The target was a PqqD family protein from Bacillus.

Target sequence: MTKYIRNPFVNSRVINNKFYISNHKQGYELNEVSKEIWVLLKNPTSINDITHYIIEEFDGDKDEISKDIEDFIIQLHSKELVDKV

Starting nanobody (VHH), numbered sequentially rather than by an antibody scheme: QVQLQESGGGLVQSGGSLRLSCAASRNIFKFQEFGWYRQAPGNQRELVASIFRFGLMSYVDSVKGRFTISRDIAENTVYLQMNSLNPEDTAVYYCKGTLGPRSDEEDYWGKGTQVTVSS

Here is the predicted structure of the unmutated complex.
Amino acid sequence: MTKYIRNPFVNSRVINNKFYISNHKQGYELNEVSKEIWVLLKNPTSINDITHYIIEEFDGDKDEISKDIEDFIIQLHSKELVDKV
Amino acid sequence: QVQLQESGGGLVQSGGSLRLSCAASRNIFKFQEFGWYRQAPGNQRELVASIFRFGLMSYVDSVKGRFTISRDIAENTVYLQMNSLNPEDTAVYYCKGTLGPRSDEEDYWGKGTQVTVSS
């Protein structure tokens, strides 16, 4: 089962109660949902496990939302914010 | 198939604020990314701020701390709150939406709204 983990070269910091992560050229601000995902990725985590922890925060079709969470994690990987393990 | 329409531009004094809106014709939660871009006369169009589907946000350094991108999914609208405006912020501001998870397929652009900051 494919798992994802934070890229070890991504730094994080809190400035004025806002949560930021950055890699070699780009910084990102995280809201509550993206921060929850980031916290889960401290350890190798499958998309199924990420979905299980956060799916109930969203309204709508859970199967569709689960697929959308997968797409988001793949996007984080393409931005070098997370690694595939 | 998606229409984006900006509004909220205008003339404002230096130090002032404006809130731009980008109304979308489809459910904006399905977009992987929305961005605000701007273009001043004689310059290339530049990214100002982005918001990603699950709430990852980024800003260019020149607006960080002054501009805030946000969205209201129920209203299908993306916003750019612009505070502490200065004349260098004068430009046509464009909303861009990217539909699809991994590629630049189906980029959609609005027609733009003029922001003019007087000294």
């Amino acid at each position: 089962m494919t798992k994802y983990i934070r890229n070890p070269f991504v730094n994080s910091r809190v400035i004025n109660n806002k949560f930021y992560i950055s890699n070699h050229k780009q910084g990102y601000e995280l809201n509550e949902v993206s921060k929850e995902i980031w916290v889960l990725l401290k350890n190798p985590t499958s998309i199924n496990d990420i979905t299980h922890y956060i799916i109930e925060e969203f309204d709508g079709d859970k199967d569709e939302i689960s697929k959308d969470i997968e797409d988001f994690i793949i996007q984080l990987h393409s931005k070098e914010l997370v690694d595939k393990v | 198939q998606v229409q984006l329409q900006e509004s909220g531009g205008g003339l404002v004094q230096s130090g002032g604020s404006l809130r731009l809106s980008c109304a979308a014709s489809r459910n904006i939660f399905k977009f992987q990314e929305f961005g605000w871009y701007r273009q001043a006369p004689g310059n290339q169009r530049e990214l100002v701020a982005s918001i990603f589907r699950f709430g990852l946000m980024s800003y260019v350094d020149s607006v960080k701390g002054r501009f805030t991108i946000s969205r209201d999914i129920a209203e299908n609208t993306v916003y750019l709150q612009m505070n502490s405006l200065n004349p260098e912020d004068t430009a046509v501001y464009y909303c861009k939406g990217t539909l699809g998870p991994r590629s630049d397929e189906e980029d959609y652009w609005g027609k733009g709204t003029q922001v003019t900051v007087s000294s």

All structures and binding effects described here were computed, and none were measured.

## Mutant 1: M57K/P101E

Binder M57, in CDR2, shared a backbone hydrogen bond with target E29 and rested against E29 and N31. P101, in CDR3, lay against target D71. The calculation disfavored this mutant relative to the starting design, which remained the parent sequence. No reliable complex emerged. A glutamate near D71 may have been repelled, but the substitutions were not separated.

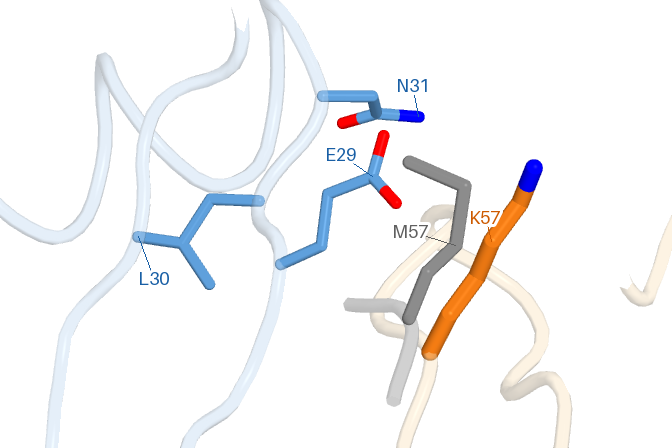
M57K is shown beside target E29, L30 and N31, with the old side chain gray, the new one orange and target residues blue. Here and below, any dashes link polar atoms that lie close in one sampled model; a bond that most other predictions lack is treated as absent in the text.

## Mutant 2: Y59E/P101V

Binder Y59, in CDR2, only grazed target E29, while P101 contacted target D71. The pair was predicted to be damaging, and its placement was uncertain. Like charges near E29, or loss of proline's restraint on CDR3, could have been responsible.

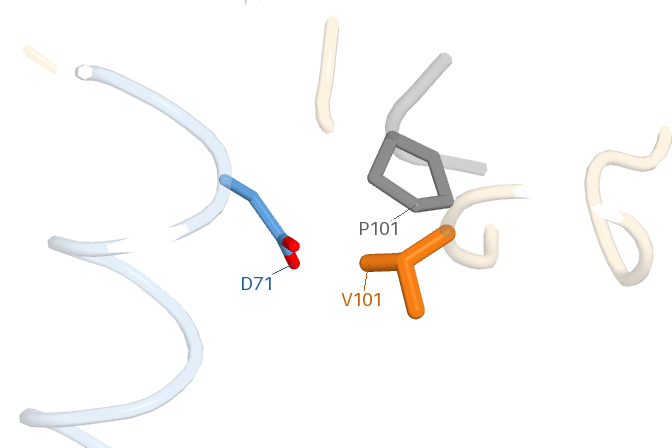
P101V is shown with target D71.

## Mutant 3: R53F/G55N/Y59F

Three CDR2 residues changed. R53 had formed a salt bridge with target D68, G55 had hydrogen-bonded through its backbone to target N31 and S34, and Y59 had brushed target E29. By the model, this mutant was less likely to bind. Without a dependable structure, the cost could not be assigned to any one substitution.

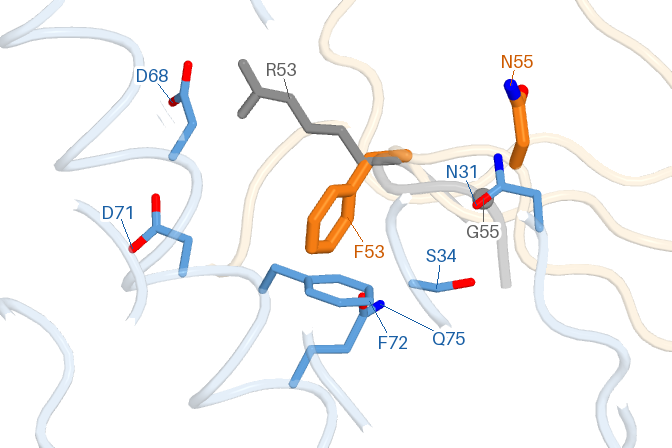
G55N and R53F are overlaid on the parent's pose near target N31, S34, D68 and F72.

## Mutant 4: G55R

This mutant changed only binder G55, whose backbone bonded to target N31 and S34. It was disfavored by the calculation and could not be positioned with confidence. Glycine permits close approach and unusual backbone angles, and arginine probably compromised one or both.

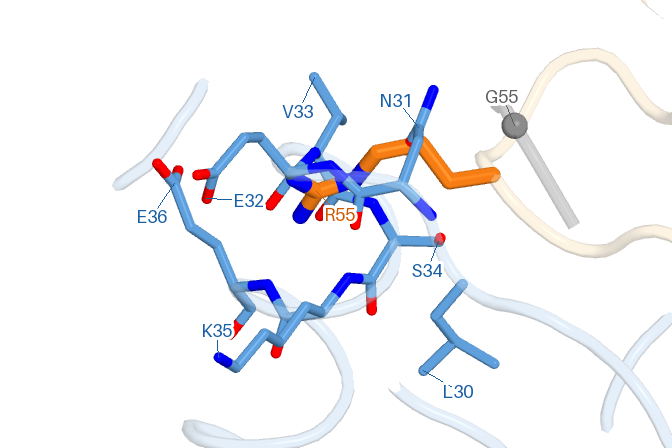
G55R is overlaid on the parent's pose beside target residues L30 to E36.

## Mutant 5: F52E/S58G

In CDR2, F52 lay against target Y28, Q75 and K79, and S58 also touched Y28. Replacing both was predicted to be damaging, with no clear binding arrangement. Glutamate may have been costly to bury against Y28, while glycine removed a contacting side chain and could have loosened the backbone.

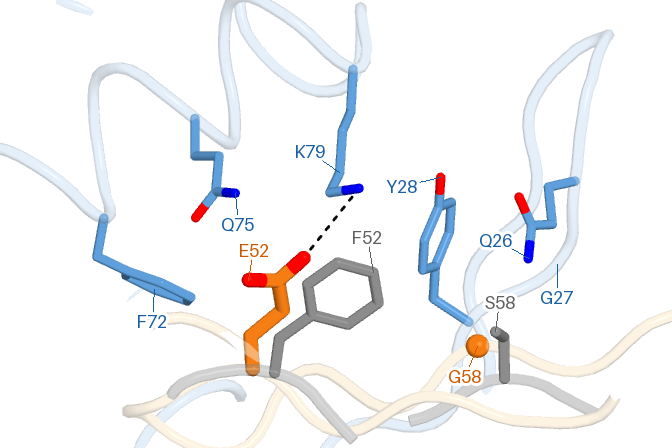
F52E and S58G are shown with target Y28, Q75 and K79.

## Mutant 6: Q32Y/G55P

Binder Q32, in CDR1, made only glancing contact with target D71 and Q75, and G55 supplied backbone bonds to target N31 and S34. The model rated the mutant less likely to bind and settled on no trustworthy complex. Proline lacks a backbone NH and restricts the chain, making G55P a plausible cause, although Q32Y may have contributed.

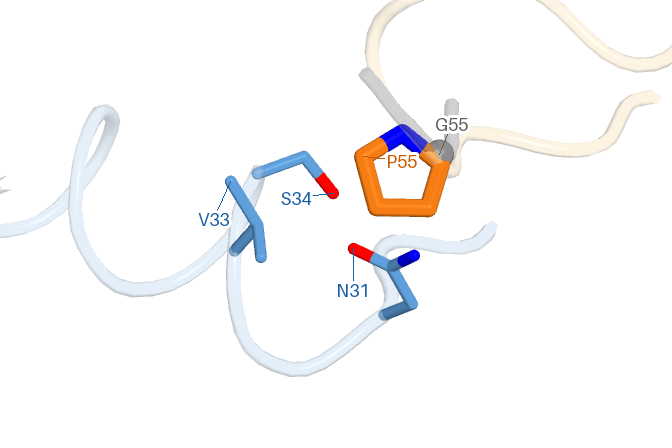
G55P is overlaid on the parent's pose near target N31, V33 and S34.

## Mutant 7: R102M

Binder R102, in CDR3, had no consistent contact with the target. The calculation disfavored methionine here, and the resulting placement was unreliable. The contacts did not explain this, though positive charge may have helped at a distance from the acidic target surface.

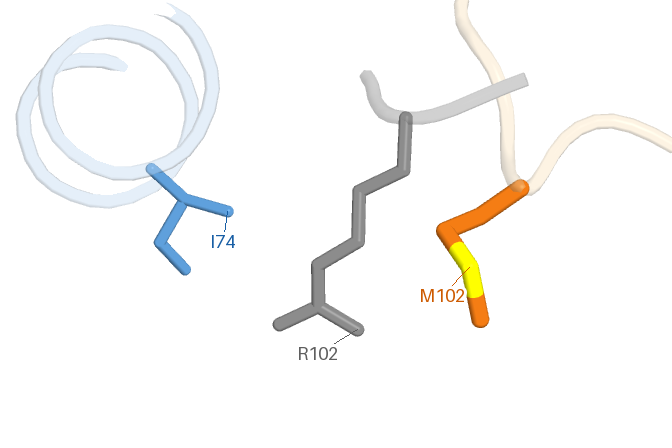
R102M is overlaid on the parent's pose near target I74.

## Mutant 8: F54S/L56F

Binder F54 nestled among target F58, D68, I69 and F72 and shared a backbone hydrogen bond with S34. Nearby in CDR2, L56 contacted target Y28, L30 and F72. This mutant was predicted to be severely damaging, and no credible complex was found. Serine probably left a largely hydrophobic pocket empty, and the larger residue at 56 may have added crowding.

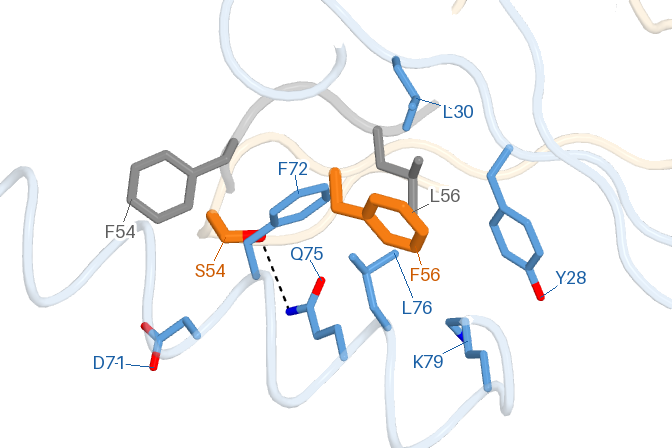
L56F and F54S are shown with target Y28, L30, F72 and L76.

## Mutant 9: G55H

Histidine replaced binder G55, the backbone partner of target N31 and S34. By the model, binding became less likely, and the docking was uncertain. Two different side chains had now each been costly on their own, suggesting that this position needed glycine's small size or flexibility.

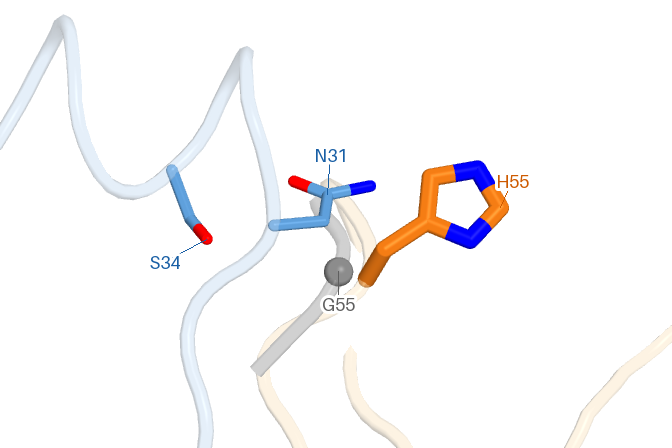
G55H is shown with target N31 and S34.

## Mutant 10: R53L

Binder R53 lay against target D68 and formed a salt bridge with it. Leucine was favored by the calculation, and the mutant became the parent sequence. L53 only skimmed target D68 and F72, but neighboring F54 gained a backbone hydrogen bond to target S34 and contact with I37. The shorter side chain may have let F54 seat better, outweighing the lost salt bridge.

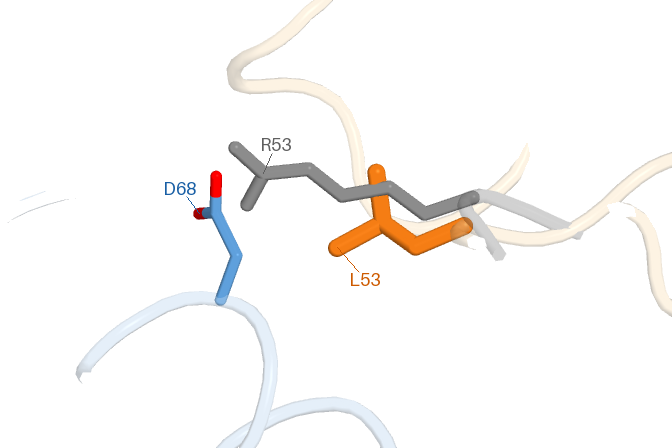
R53L is shown with target D68.

## Mutant 11: L53V/G55P

In the new parent sequence, L53 lightly touched target D68 and F72, and G55 lay loosely along target E29, L30, N31 and S34. The mutant was far less likely to bind, by the model, and had no well-defined placement. Proline may have distorted CDR2, consistent with the earlier substitutions at 55, but valine's share was unknown.

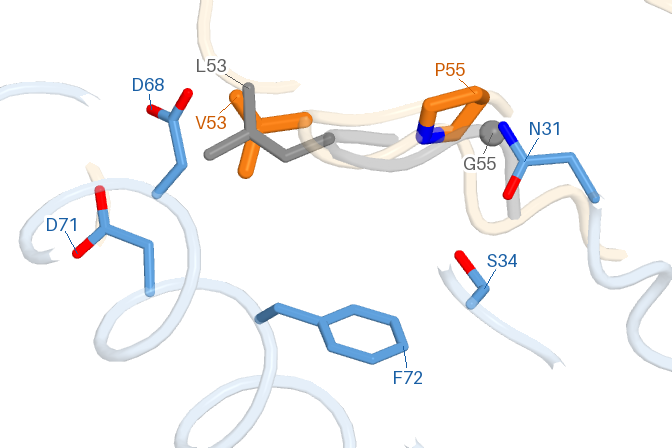
G55P and L53V are shown with target N31, S34, D68 and F72.

## Mutant 12: F52L

Binder F52 rested against target Y28, Q75 and K79. The substitution was predicted to be advantageous and was carried forward. L52 contacted target F72 and Q75, and binder L56 now reached target L76 and K79. A backbone hydrogen bond to target S34 was gained at G55 and lost at F54. A smaller hydrophobic residue probably let CDR2 fit more closely against the target helix.

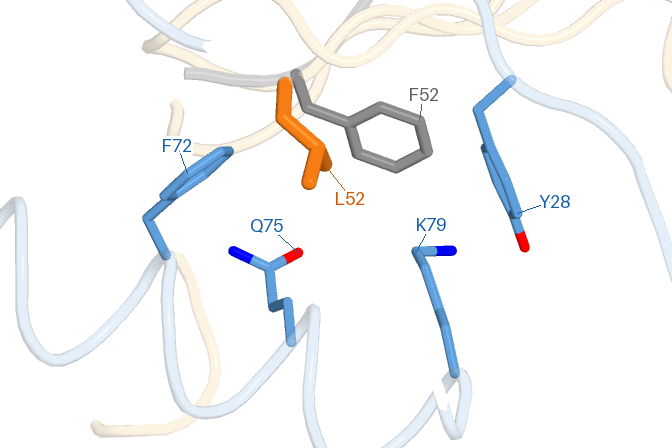
F52L is shown with target Y28, F72, Q75 and K79.

## Mutant 13: Q32K/L56V/M57K

Binder Q32 touched target D71 and hydrogen-bonded to Q75. L56 contacted target Y28, L30, F72, L76, K79 and L81. M57 lay along target E29, L30 and N31, with a backbone bond to E29. The calculation favored the mutant, and all three substitutions entered the parent sequence.

K32 formed a salt bridge with target D71 and a backbone bond to Q75. V56 retained target Y28, L30 and F72, and K57 kept the backbone bond to E29. Elsewhere, binder E33 paired with target K79 and L53 settled against D71 and F72. In exchange, L52 left target F72, and the backbone pairings of F54 with target S34 and G55 with target N31 disappeared. Better charge matching may have helped, though no substitution was isolated. M57K had also appeared in mutant 1, which cast suspicion on P101E there.

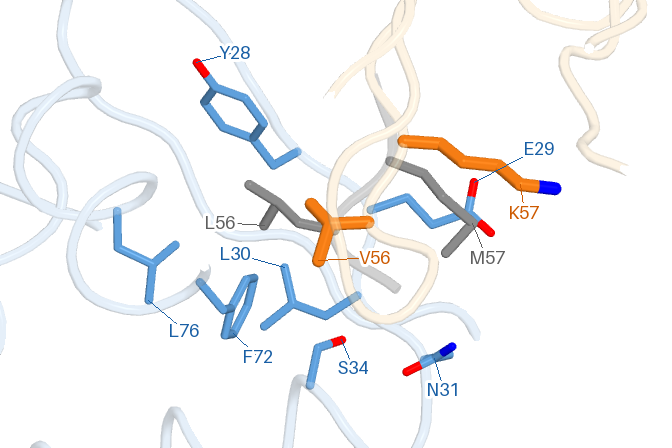
L56V and M57K are shown with target Y28, E29, L30 and F72.

## Mutant 14: L53Y

Binder L53 now sat against target D71, F72 and Q75, with a backbone hydrogen bond to Q75. Tyrosine was strongly disfavored by the calculation. Y53 kept these contacts, but binder K32 lost its salt bridge with target D71, and P101 left target Q75. Binder R102 also moved away from the like-charged target K67. The bulky ring may have displaced neighboring loops, although the contacts only partly explained so large a penalty.

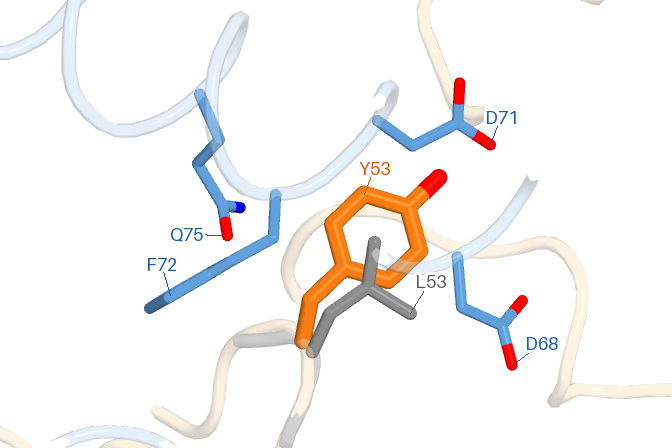
L53Y is shown with target D68, D71, F72 and Q75.

## Mutant 15: K32G/L53M

Binder K32 formed a salt bridge with target D71, L53 contacted target D71, F72 and Q75, and both backbones bonded to Q75. The pair was predicted to be tolerated, with essentially no change, and the parent sequence was kept. Both backbone bonds survived. M53 contacted target D68, D71 and F72, while binder R102 reached D71 and P101 left Q75. Either the salt bridge was dispensable or the new contacts compensated for it.

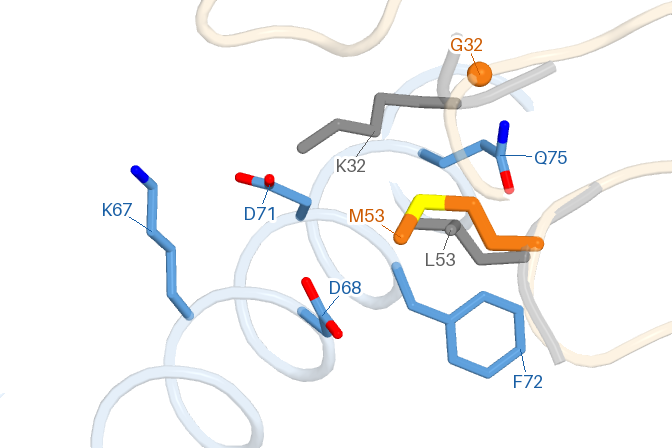
L53M and K32G are shown with target D68, D71, F72 and Q75.

## Mutant 16: E33P

Binder E33, in CDR1, formed a salt bridge with target K79. Proline made the design much less likely to bind, by the model, and left its placement unresolved. Besides removing the charge, it may have disrupted the backbone next to K32, which bonded to target Q75.

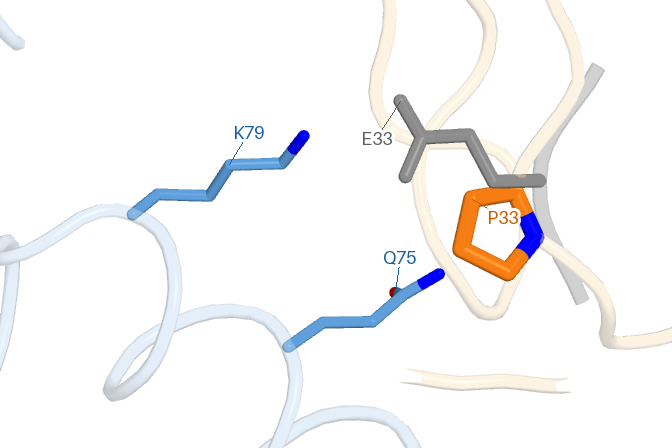
E33P is overlaid on the parent's pose near target Q75 and K79.

## Mutant 17: L52N/K57N/S58L

Binder L52 touched target Q75, and K57 paired with the backbone of target E29. S58 lay against target Y28 and hydrogen-bonded to Q26 and the G27 backbone. The combination was predicted to be highly damaging, and no convincing structure resulted. A polar residue at 52 may have suited its surroundings poorly, as suspected for F52E, but the individual effects were unknown.

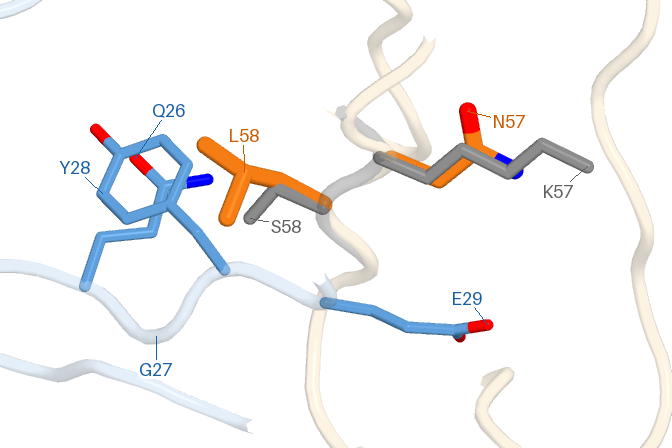
S58L and K57N are overlaid on the parent's pose along target Q26, G27, Y28 and E29.

## Mutant 18: S58L/D104K

Binder S58 hydrogen-bonded to target Q26 and G27 and touched Y28, whereas D104, in CDR3, had no persistent target contact. This mutant was favored by the calculation and became the parent sequence.

L58 lay against target Q26 and Y28, binder Y59 gained a backbone pairing with target G27, and K57 leaned on target E29. Binder E33 lost its salt bridge with target K79, and P101 left target I74 and Q75. CDR2 probably aligned better with the target strand, but K104, still without steady contact, could have helped through overall charge. The result also pointed toward the asparagines as the problem in mutant 17.

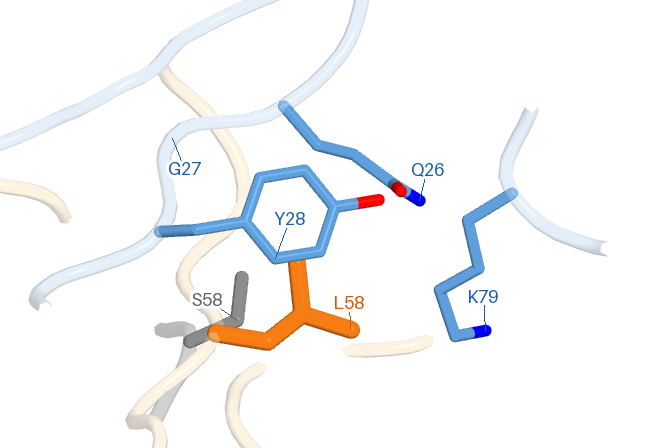
S58L is shown with target Q26, G27, Y28 and K79.

## Mutant 19: L58I/R102K

Binder L58 contacted target Q26 and Y28. R102 now formed salt bridges with target E70 and D71 and rested on I74. By the model, the mutant was about as likely to bind, and it was not adopted. I58 kept the same partners, while K102 merely grazed target I74. Binder F54 gained contact with target I37, and Y59 exchanged its backbone bond to target G27 for one to Q26. These gains and losses may have balanced.

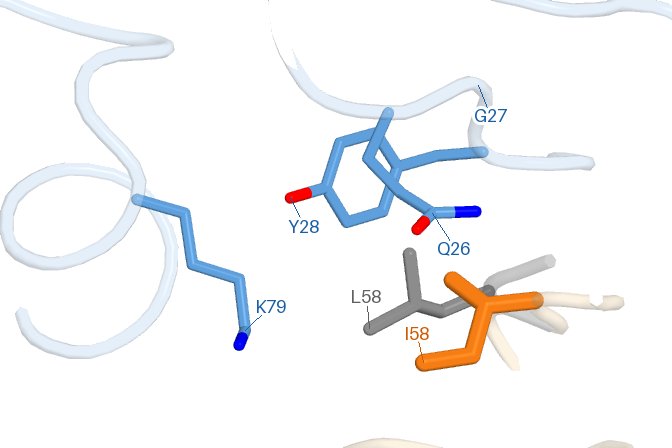
L58I is shown with target Q26, G27, Y28 and K79.

## Best design

Mutant 18 was the best overall, carrying Q32K/F52L/R53L/L56V/M57K/S58L/D104K. It had a confidently modelled interface and was predicted to be far more likely to bind than the starting design.

Final sequence: QVQLQESGGGLVQSGGSLRLSCAASRNIFKFKEFGWYRQAPGNQRELVASILLFGVKLYVDSVKGRFTISRDIAENTVYLQMNSLNPEDTAVYYCKGTLGPRSKEEDYWGKGTQVTVSS

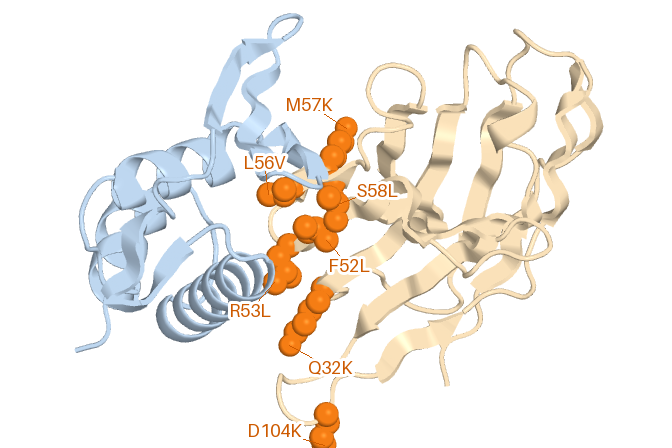
The final complex is shown with the target pale blue, the binder pale orange and side chains that differ from the start as orange spheres.

## What the predictions favored

CDR2 carried most of the modelled interface. Binder F54 filled a pocket lined by target V33, F58, D68, I69 and F72, and every replacement of adjacent G55 came with a worse prediction. Around them, the calculation favored medium-sized aliphatic side chains: L52 against target Y28 and Q75, L53 against D71, F72 and Q75, V56 against Y28, L30 and F72, and leucine or isoleucine at 58 against Q26 and Y28. The backbones of binder K57 and Y59 paired with target E29 and G27, and those of K32 and L53 bonded to target Q75.

Positive charge appeared to suit the acidic rim, where binder K30 paired with target E64 and R102 with E70 and D71. Individual salt bridges could be lost without a net penalty, so they seemed less important than hydrophobic fit.

On the binder, the predictions argued most directly against side chains at 55, tyrosine at 53, proline at 33 and methionine at 102. With weaker evidence, drawn only from combined substitutions, they also discouraged shrinking F54, placing polar residues at 52 and replacing P101.